# Antibody variants against an SRPBCC family protein from Bacteroidota

Target sequence: MNIETNHQLINANQEEVYNFLMDMNNFKQLFPQDKIDNWESTKENCTMKVKSMGSFGLKRVASTANSLIYLDSYGKTPFKFTLNIFLSEKESNSCETYLVFEGDINPFMKMMIEKPLSDFFNSLVKRLAKIHL

Starting antibody Fv, numbered sequentially along each chain: VH: EVQLVQSGAEVKKPGESLKISCKGSGYISPFPRIAWVRQMPGKGLEWMGMIYLLVSVARYSPSFQGQVTISADKSITTAYLQWSSLKASDTAMYYCARMTVLSGWAMDYWGQGTLVTVSS VL: DIVMTQTPLSSPVTLGQPASISCRSSQSLLWSDGNNYLSWLQQRPGQPPRLLIYKASTRASGVPDRFSGSGAGTDFTLKISRVEAEDVGVYYCMQNLEEPYTFGGGTKVEIK

Predicted complex (target, then binder):
């Protein structure tokens, strides 16, 4: 299953957005606080419980400075996936950001979770745009 | 259709350098990991390491750490395997293979192989 | 490192008869998603390896249904229900759970 989010314009330069996202303790701000539990994080990973989906976790496995952050599923996640965060400079003080997800999900589960999961990742980039960096 | 096309066979002398290539075509996964696998004459398969193609970050089996360099050029969807100084014991068939989360990180597409012969 | 042990080393089989190949891992290959991260590869003489089975029991695209995988945890089996001449070659199991990824020693299937 593949998901690409909307490309979200962020009112911060590429380096500022990249540095914010390289510290995965900051990811907590990207999630709706009323829908998550049991948040734990380091600079390199995070785990949580999402009320409607169960355990969820991300770890950074690689990055290209200011342009790409590569994340894998981590912890007790119910399926294996990869998640890339793409960054590109637009104007002198703005950055375009989007996520690309690839997950190992059977066809039955795909029918049930594709829309909710797409909405979830799209909400992350929208919340990022609202954070003052 | 996904294809991995490797560079041609090489005949080298001990001490020479070598860089072999693996070019992907047909389907570009957003997260390609390209593995390198050694098969010594008459022997089994050995995972040498892999590269996260888009970020050019290599990871190595402990047995191959410091023995080879794995690199990539994402602009042409190509991974490389490189020796700075070949040894006779490097004589082997070398395969590249794609690993993707969609196949549970199995090696779902394989290159045709590059035979490397190192002899005096 | 996870050690993969295959038996037998060689499996001579009469055409049309079944073959069974065993693979044992030194650690469980079960992940928290309920899948076992083991694959089976076929290497025909003079050819590159080819994926047959992934996640212990899922056939790869284009693989005939006479090939089946089973097992869980540390014990896995590849079965060929009716061996054909084109099935001659070496079969490898591989764990896909953690780095370094490791292969079994191989099982040669040959026609007797």

All structures and binding outcomes here are predicted from modeled complexes, not measured.

## Heavy serine 29 to tyrosine and valine 101 to threonine

Heavy Ser29 hydrogen-bonds to target Glu102, while heavy Val101 rests against target Lys80, Phe81, Thr82 and Glu102. What happens when the first grows and the second turns polar?

Prediction: Predicted affinity decreases sharply, and no reliable complex emerges. Crowding or a poorly satisfied hydroxyl could be responsible. The start remains the running best.

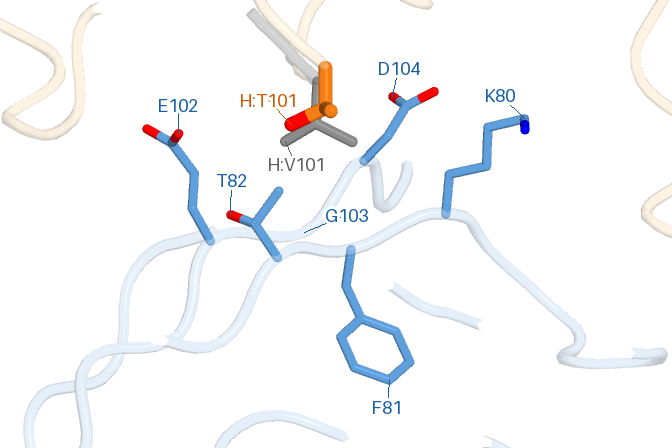
Heavy valine 101 (old, gray) to threonine (new, orange), overlaid on the earlier pose beside target Lys80, Thr82 and Glu102 (blue). Only one of the repeated predictions is pictured each time, with dashes for its possible hydrogen bonds; the text goes by what most predictions agree on, which may be fewer bonds.

## Heavy threonine 100 to glutamine and tryptophan 105 to arginine

Heavy Thr100 grazes target Glu102, and heavy Trp105 lies against target Thr82. How do long, polar replacements fare?

Prediction: They are predicted to impair binding severely, leaving the antibody's placement uncertain. Losing the broad tryptophan ring may matter, though the two effects cannot be separated.

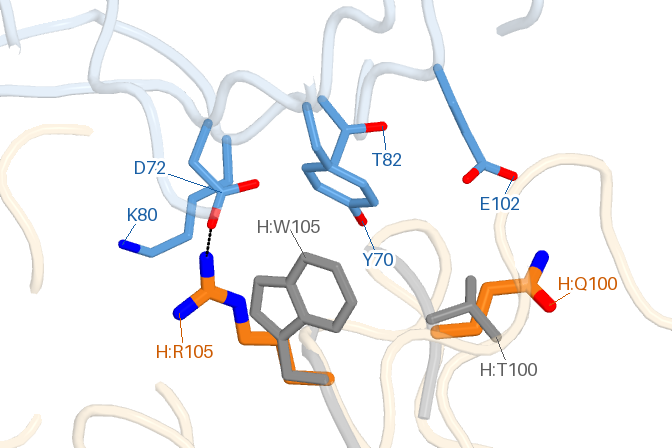
Heavy threonine 100 to glutamine and tryptophan 105 to arginine, with target Asp72, Thr82 and Glu102.

## Heavy phenylalanine 31 to arginine and leucine 54 to tyrosine

Heavy Phe31 nestles among target Tyr70, Asn84, Val100 and Glu102, while heavy Leu54 brushes target Thr64 and Leu68. What do added charge and bulk do here?

Prediction: The variant is far inferior by the score, with no dependable binding geometry. Arginine may suit this partly nonpolar patch poorly, or tyrosine may lack room.

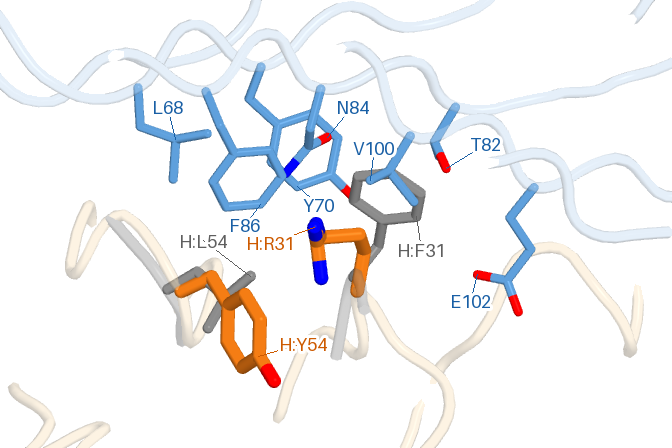
Heavy phenylalanine 31 to arginine and leucine 54 to tyrosine, with target Leu68, Tyr70 and Val100.

## Heavy arginine 33 to serine

Heavy Arg33 forms a salt bridge with target Asp72. What if it becomes short and neutral?

Prediction: This substitution alone greatly decreases predicted affinity, and the complex cannot be modeled with confidence. Serine has neither arginine's reach nor its charge, suggesting that the bridge is an anchor.

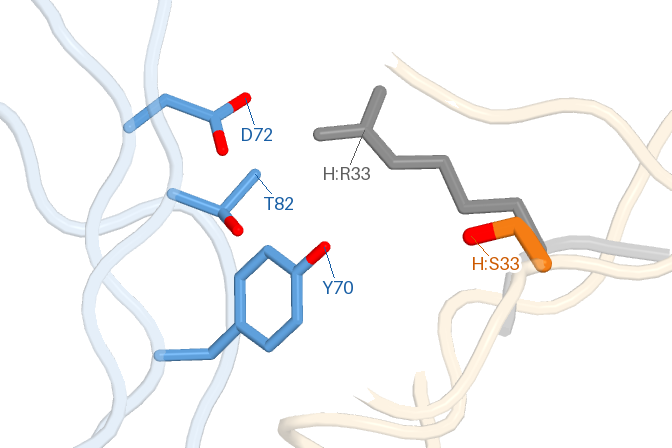
Heavy arginine 33 to serine, overlaid on the earlier pose with target Tyr70, Asp72 and Thr82.

## Heavy tyrosine 52 to arginine and valine 101 to isoleucine

Heavy Tyr52 leans on target Val61 and Tyr70, and heavy Val101 covers the patch around target Phe81. What comes of charging one and enlarging the other?

Prediction: Modeled binding is badly impaired, and no convincing arrangement appears. Lost aromatic packing or crowding by isoleucine's extra carbon could explain it.

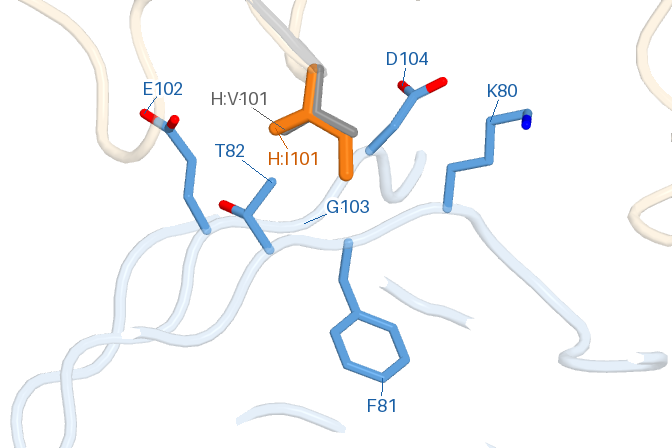
Heavy valine 101 to isoleucine, overlaid on the earlier pose with target Lys80, Phe81 and Glu102.

## Heavy methionine 107 to leucine

Heavy Met107, in CDR-H3, makes no lasting contact with the target. Does a branched replacement matter?

Prediction: Predicted affinity is essentially unchanged. Heavy Leu107 also stays off the target, which probably explains the tie, although light Trp31 gains contact with target Gly75. The substitution is not kept.

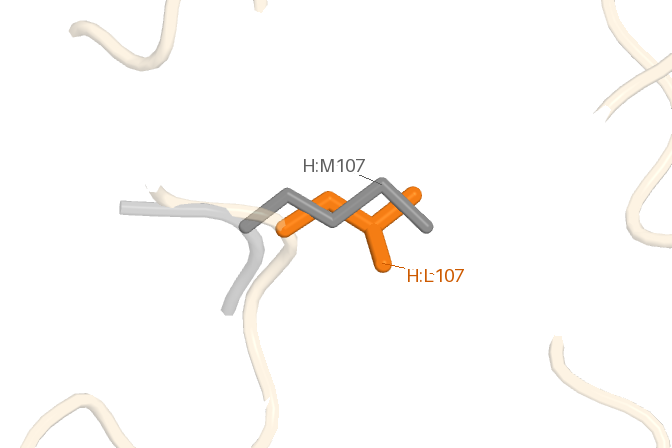
Heavy methionine 107 to leucine, with no target residue near enough to draw.

## Heavy leucine 54 to isoleucine and leucine 102 to serine

Heavy Leu54 only skims the target, whereas heavy Leu102 presses against target Glu102. What follows from reshaping one and shrinking the other?

Prediction: The variant is about level by the score, so the start remains the running best. Heavy Ile54 settles against target Leu68, Tyr70 and Phe86, but heavy Ser102 hardly reaches target Glu102 and Asp104. A gain and a loss may cancel.

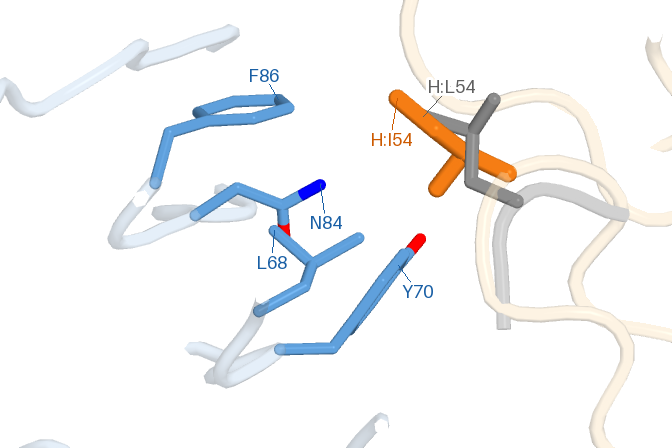
Heavy leucine 54 to isoleucine, with target Leu68, Tyr70 and Phe86.

## Heavy phenylalanine 31 to glutamine and glycine 104 to valine

Heavy Phe31 spans several target strands, and heavy Gly104 lightly meets target Asp104. How does trading a ring for an amide, while adding bulk elsewhere, turn out?

Prediction: Predicted affinity decreases. Heavy Gln31 hydrogen-bonds to target Thr82 and still meets Asn84, while heavy Val104 contacts target Lys80 and Asp104. These gains may not repay the ring's lost packing.

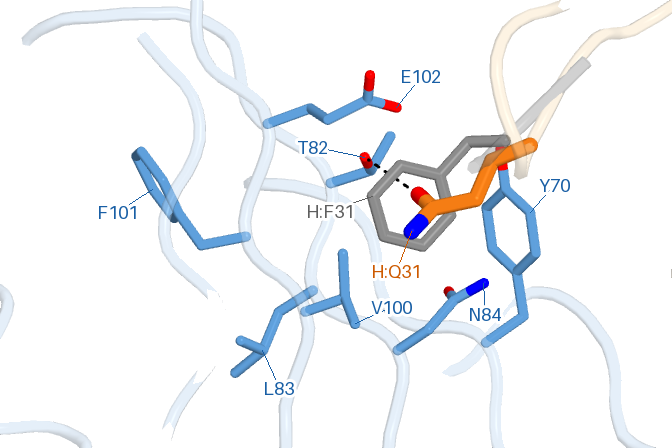
Heavy phenylalanine 31 to glutamine, with target Tyr70, Thr82, Asn84 and Val100.

## Heavy valine 55 to threonine and tryptophan 105 to glutamine

Heavy Val55 sits against target Ala62, Ser63 and Leu68, and heavy Trp105 against target Thr82. What if both become more polar?

Prediction: A large decrease in predicted affinity follows, with no trustworthy placement. Removing the tryptophan is again a suspect, but threonine may contribute.

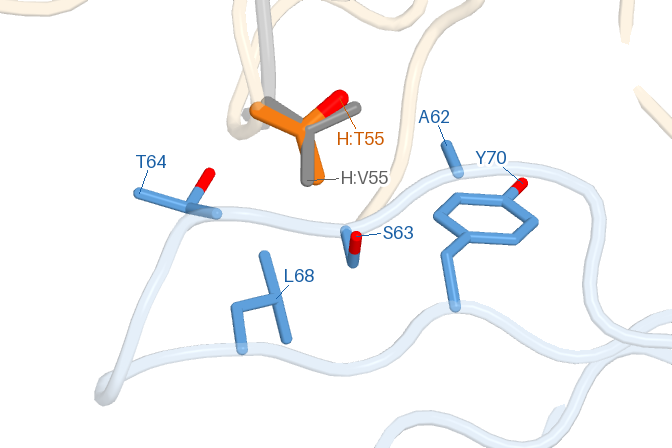
Heavy valine 55 to threonine, with target Ala62, Ser63 and Leu68.

## Heavy valine 55 to alanine

Heavy Val55, in CDR-H2, holds a branched side chain against the target strand bearing Ala62 and Ser63. What does trimming it do?

Prediction: Alanine is predicted to improve binding, and this variant becomes the running best. Heavy Ala55 only brushes target Ser63, Thr64, Leu68 and Tyr70. Lighter contact does not itself explain the gain, but a smaller residue may relieve crowding.

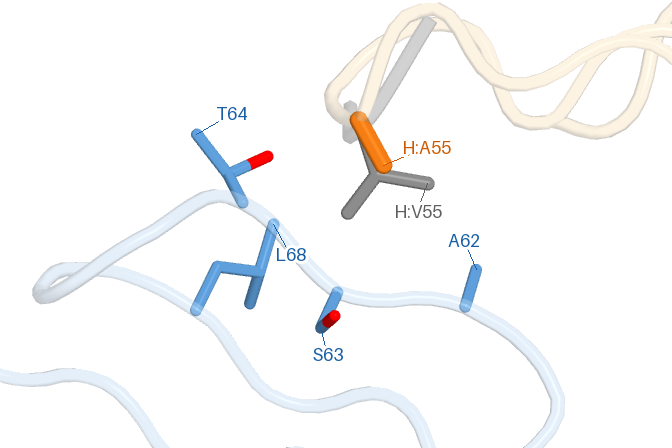
Heavy valine 55 to alanine, with target Ala62, Ser63, Thr64 and Leu68.

## Heavy leucine 54 to valine and alanine 55 to asparagine

In the running best, heavy Leu54 and Ala55 both graze target Thr64, Leu68 and Tyr70. What happens when bulk shifts from the first to the second?

Prediction: The variant is inferior by the score. Heavy Val54 meets target Leu68, Tyr70 and Phe86, and heavy Asn55 contacts target Leu68 and hydrogen-bonds to Thr64. Accommodating the amide may cost more than that bond returns, though valine could share the blame.

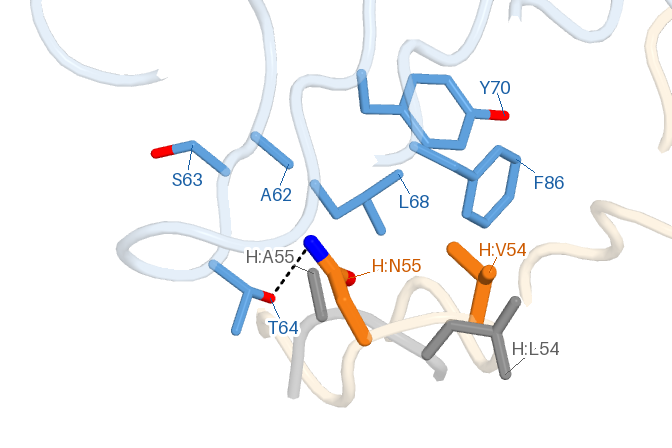
Heavy leucine 54 to valine and alanine 55 to asparagine, with target Thr64, Leu68 and Phe86.

## Heavy tryptophan 105 to asparagine

Heavy Trp105 still rests on target Thr82. What does replacing it alone reveal?

Prediction: The substitution is predicted to impair binding. Heavy Asn105 makes no stable target contact, and the salt bridge between heavy Arg33 and target Asp72 disappears. The large ring may therefore help support that bridge.

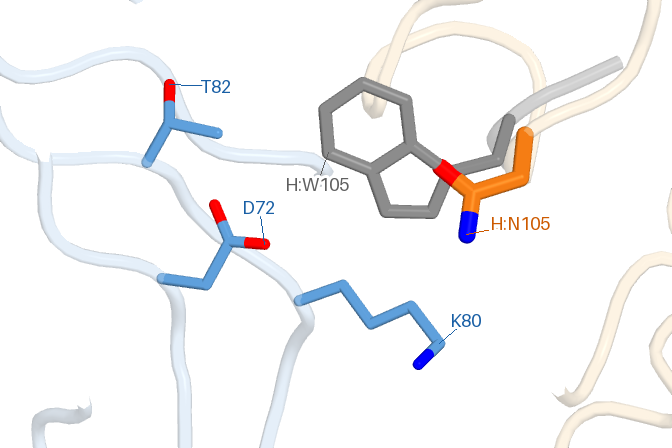
Heavy tryptophan 105 to asparagine, with target Asp72, Lys80 and Thr82.

## Heavy leucine 54 to isoleucine and light tyrosine 37 to glutamate

Heavy Leu54 makes only glancing contacts, while light Tyr37 lies against target Lys80. How do different branching and a negative charge fare together?

Prediction: Predicted affinity increases, and both substitutions join the running best. Light Glu37 keeps the contact with target Lys80 and adds a salt bridge, while heavy Ile54 rests on target Leu68. Charge pairing is a plausible cause, but neither substitution is tested alone.

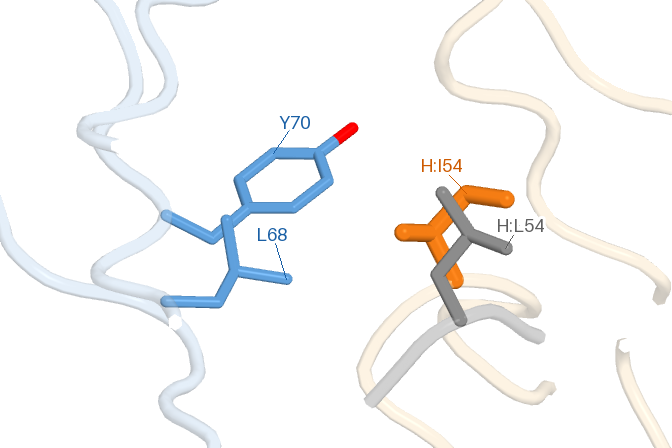
Heavy leucine 54 to isoleucine, with target Leu68 and Tyr70.

## Light asparagine 96 to aspartate and glutamate 99 to aspartate

Light Asn96 and Glu99, in CDR-L3, have no persistent target contacts. Does adding one acid and shortening another make a difference?

Prediction: The variant is superior by the score, and both substitutions are kept. Neither aspartate engages the target steadily, although heavy Ile54 now reaches target Phe86. The contacts offer no direct explanation, so loop shape or longer-range electrostatics may be involved.

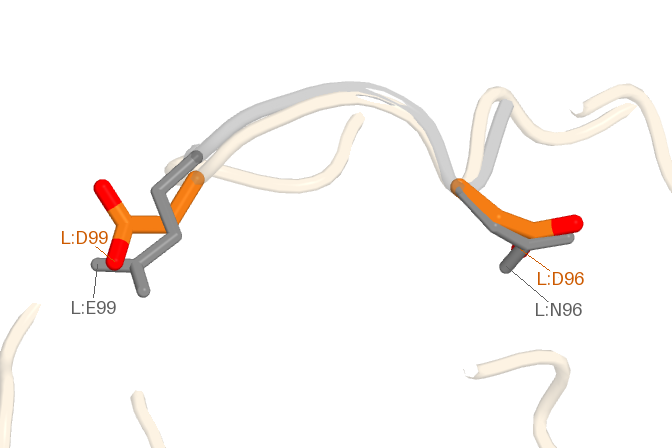
Light asparagine 96 to aspartate and glutamate 99 to aspartate, with no target residue near enough to draw.

## The overall best design

The best design changes heavy leucine 54 to isoleucine, heavy valine 55 to alanine, light tyrosine 37 to glutamate, and light asparagine 96 and glutamate 99 to aspartate. Its predicted affinity is far above the start's, and its interface is modeled confidently.

Final sequence: VH: EVQLVQSGAEVKKPGESLKISCKGSGYISPFPRIAWVRQMPGKGLEWMGMIYLIASVARYSPSFQGQVTISADKSITTAYLQWSSLKASDTAMYYCARMTVLSGWAMDYWGQGTLVTVSS VL: DIVMTQTPLSSPVTLGQPASISCRSSQSLLWSDGNNELSWLQQRPGQPPRLLIYKASTRASGVPDRFSGSGAGTDFTLKISRVEAEDVGVYYCMQDLEDPYTFGGGTKVEIK

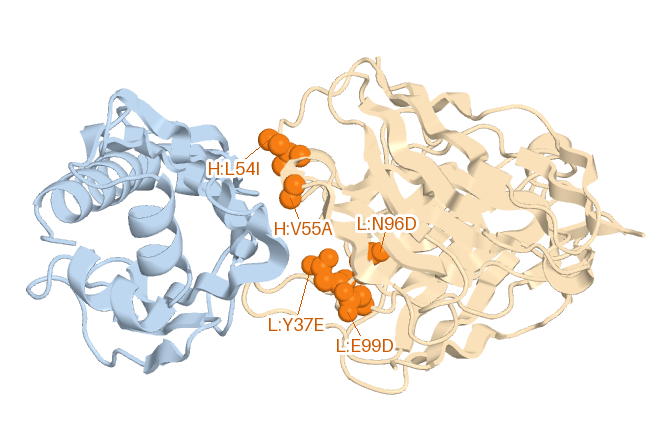
The final complex, with the target pale blue, the binder pale orange and the substituted side chains as orange spheres.

## What this target wants

The predictions favor complementary charges, most clearly heavy Arg33 opposite target Asp72. In the final model, light Glu37 and Asp33 also pair with target Lys80, and light Lys55 with target Asp104.

Across the target's strands, they favor aromatic residues at heavy 31, 52 and 105, valine at heavy 101, and a small hydrogen-bonding residue at heavy 29. Of these, only heavy 105 is tested alone. Near target Leu68, the preferred combination is nonpolar isoleucine at heavy 54 beside small alanine at heavy 55, whose backbone hydrogen-bonds to target Thr64.

The predictions argue against removing the heavy Arg33 charge, replacing those heavy-chain aromatics with polar or charged residues, and adding bulk at heavy 55, even when a new hydrogen bond comes with the change.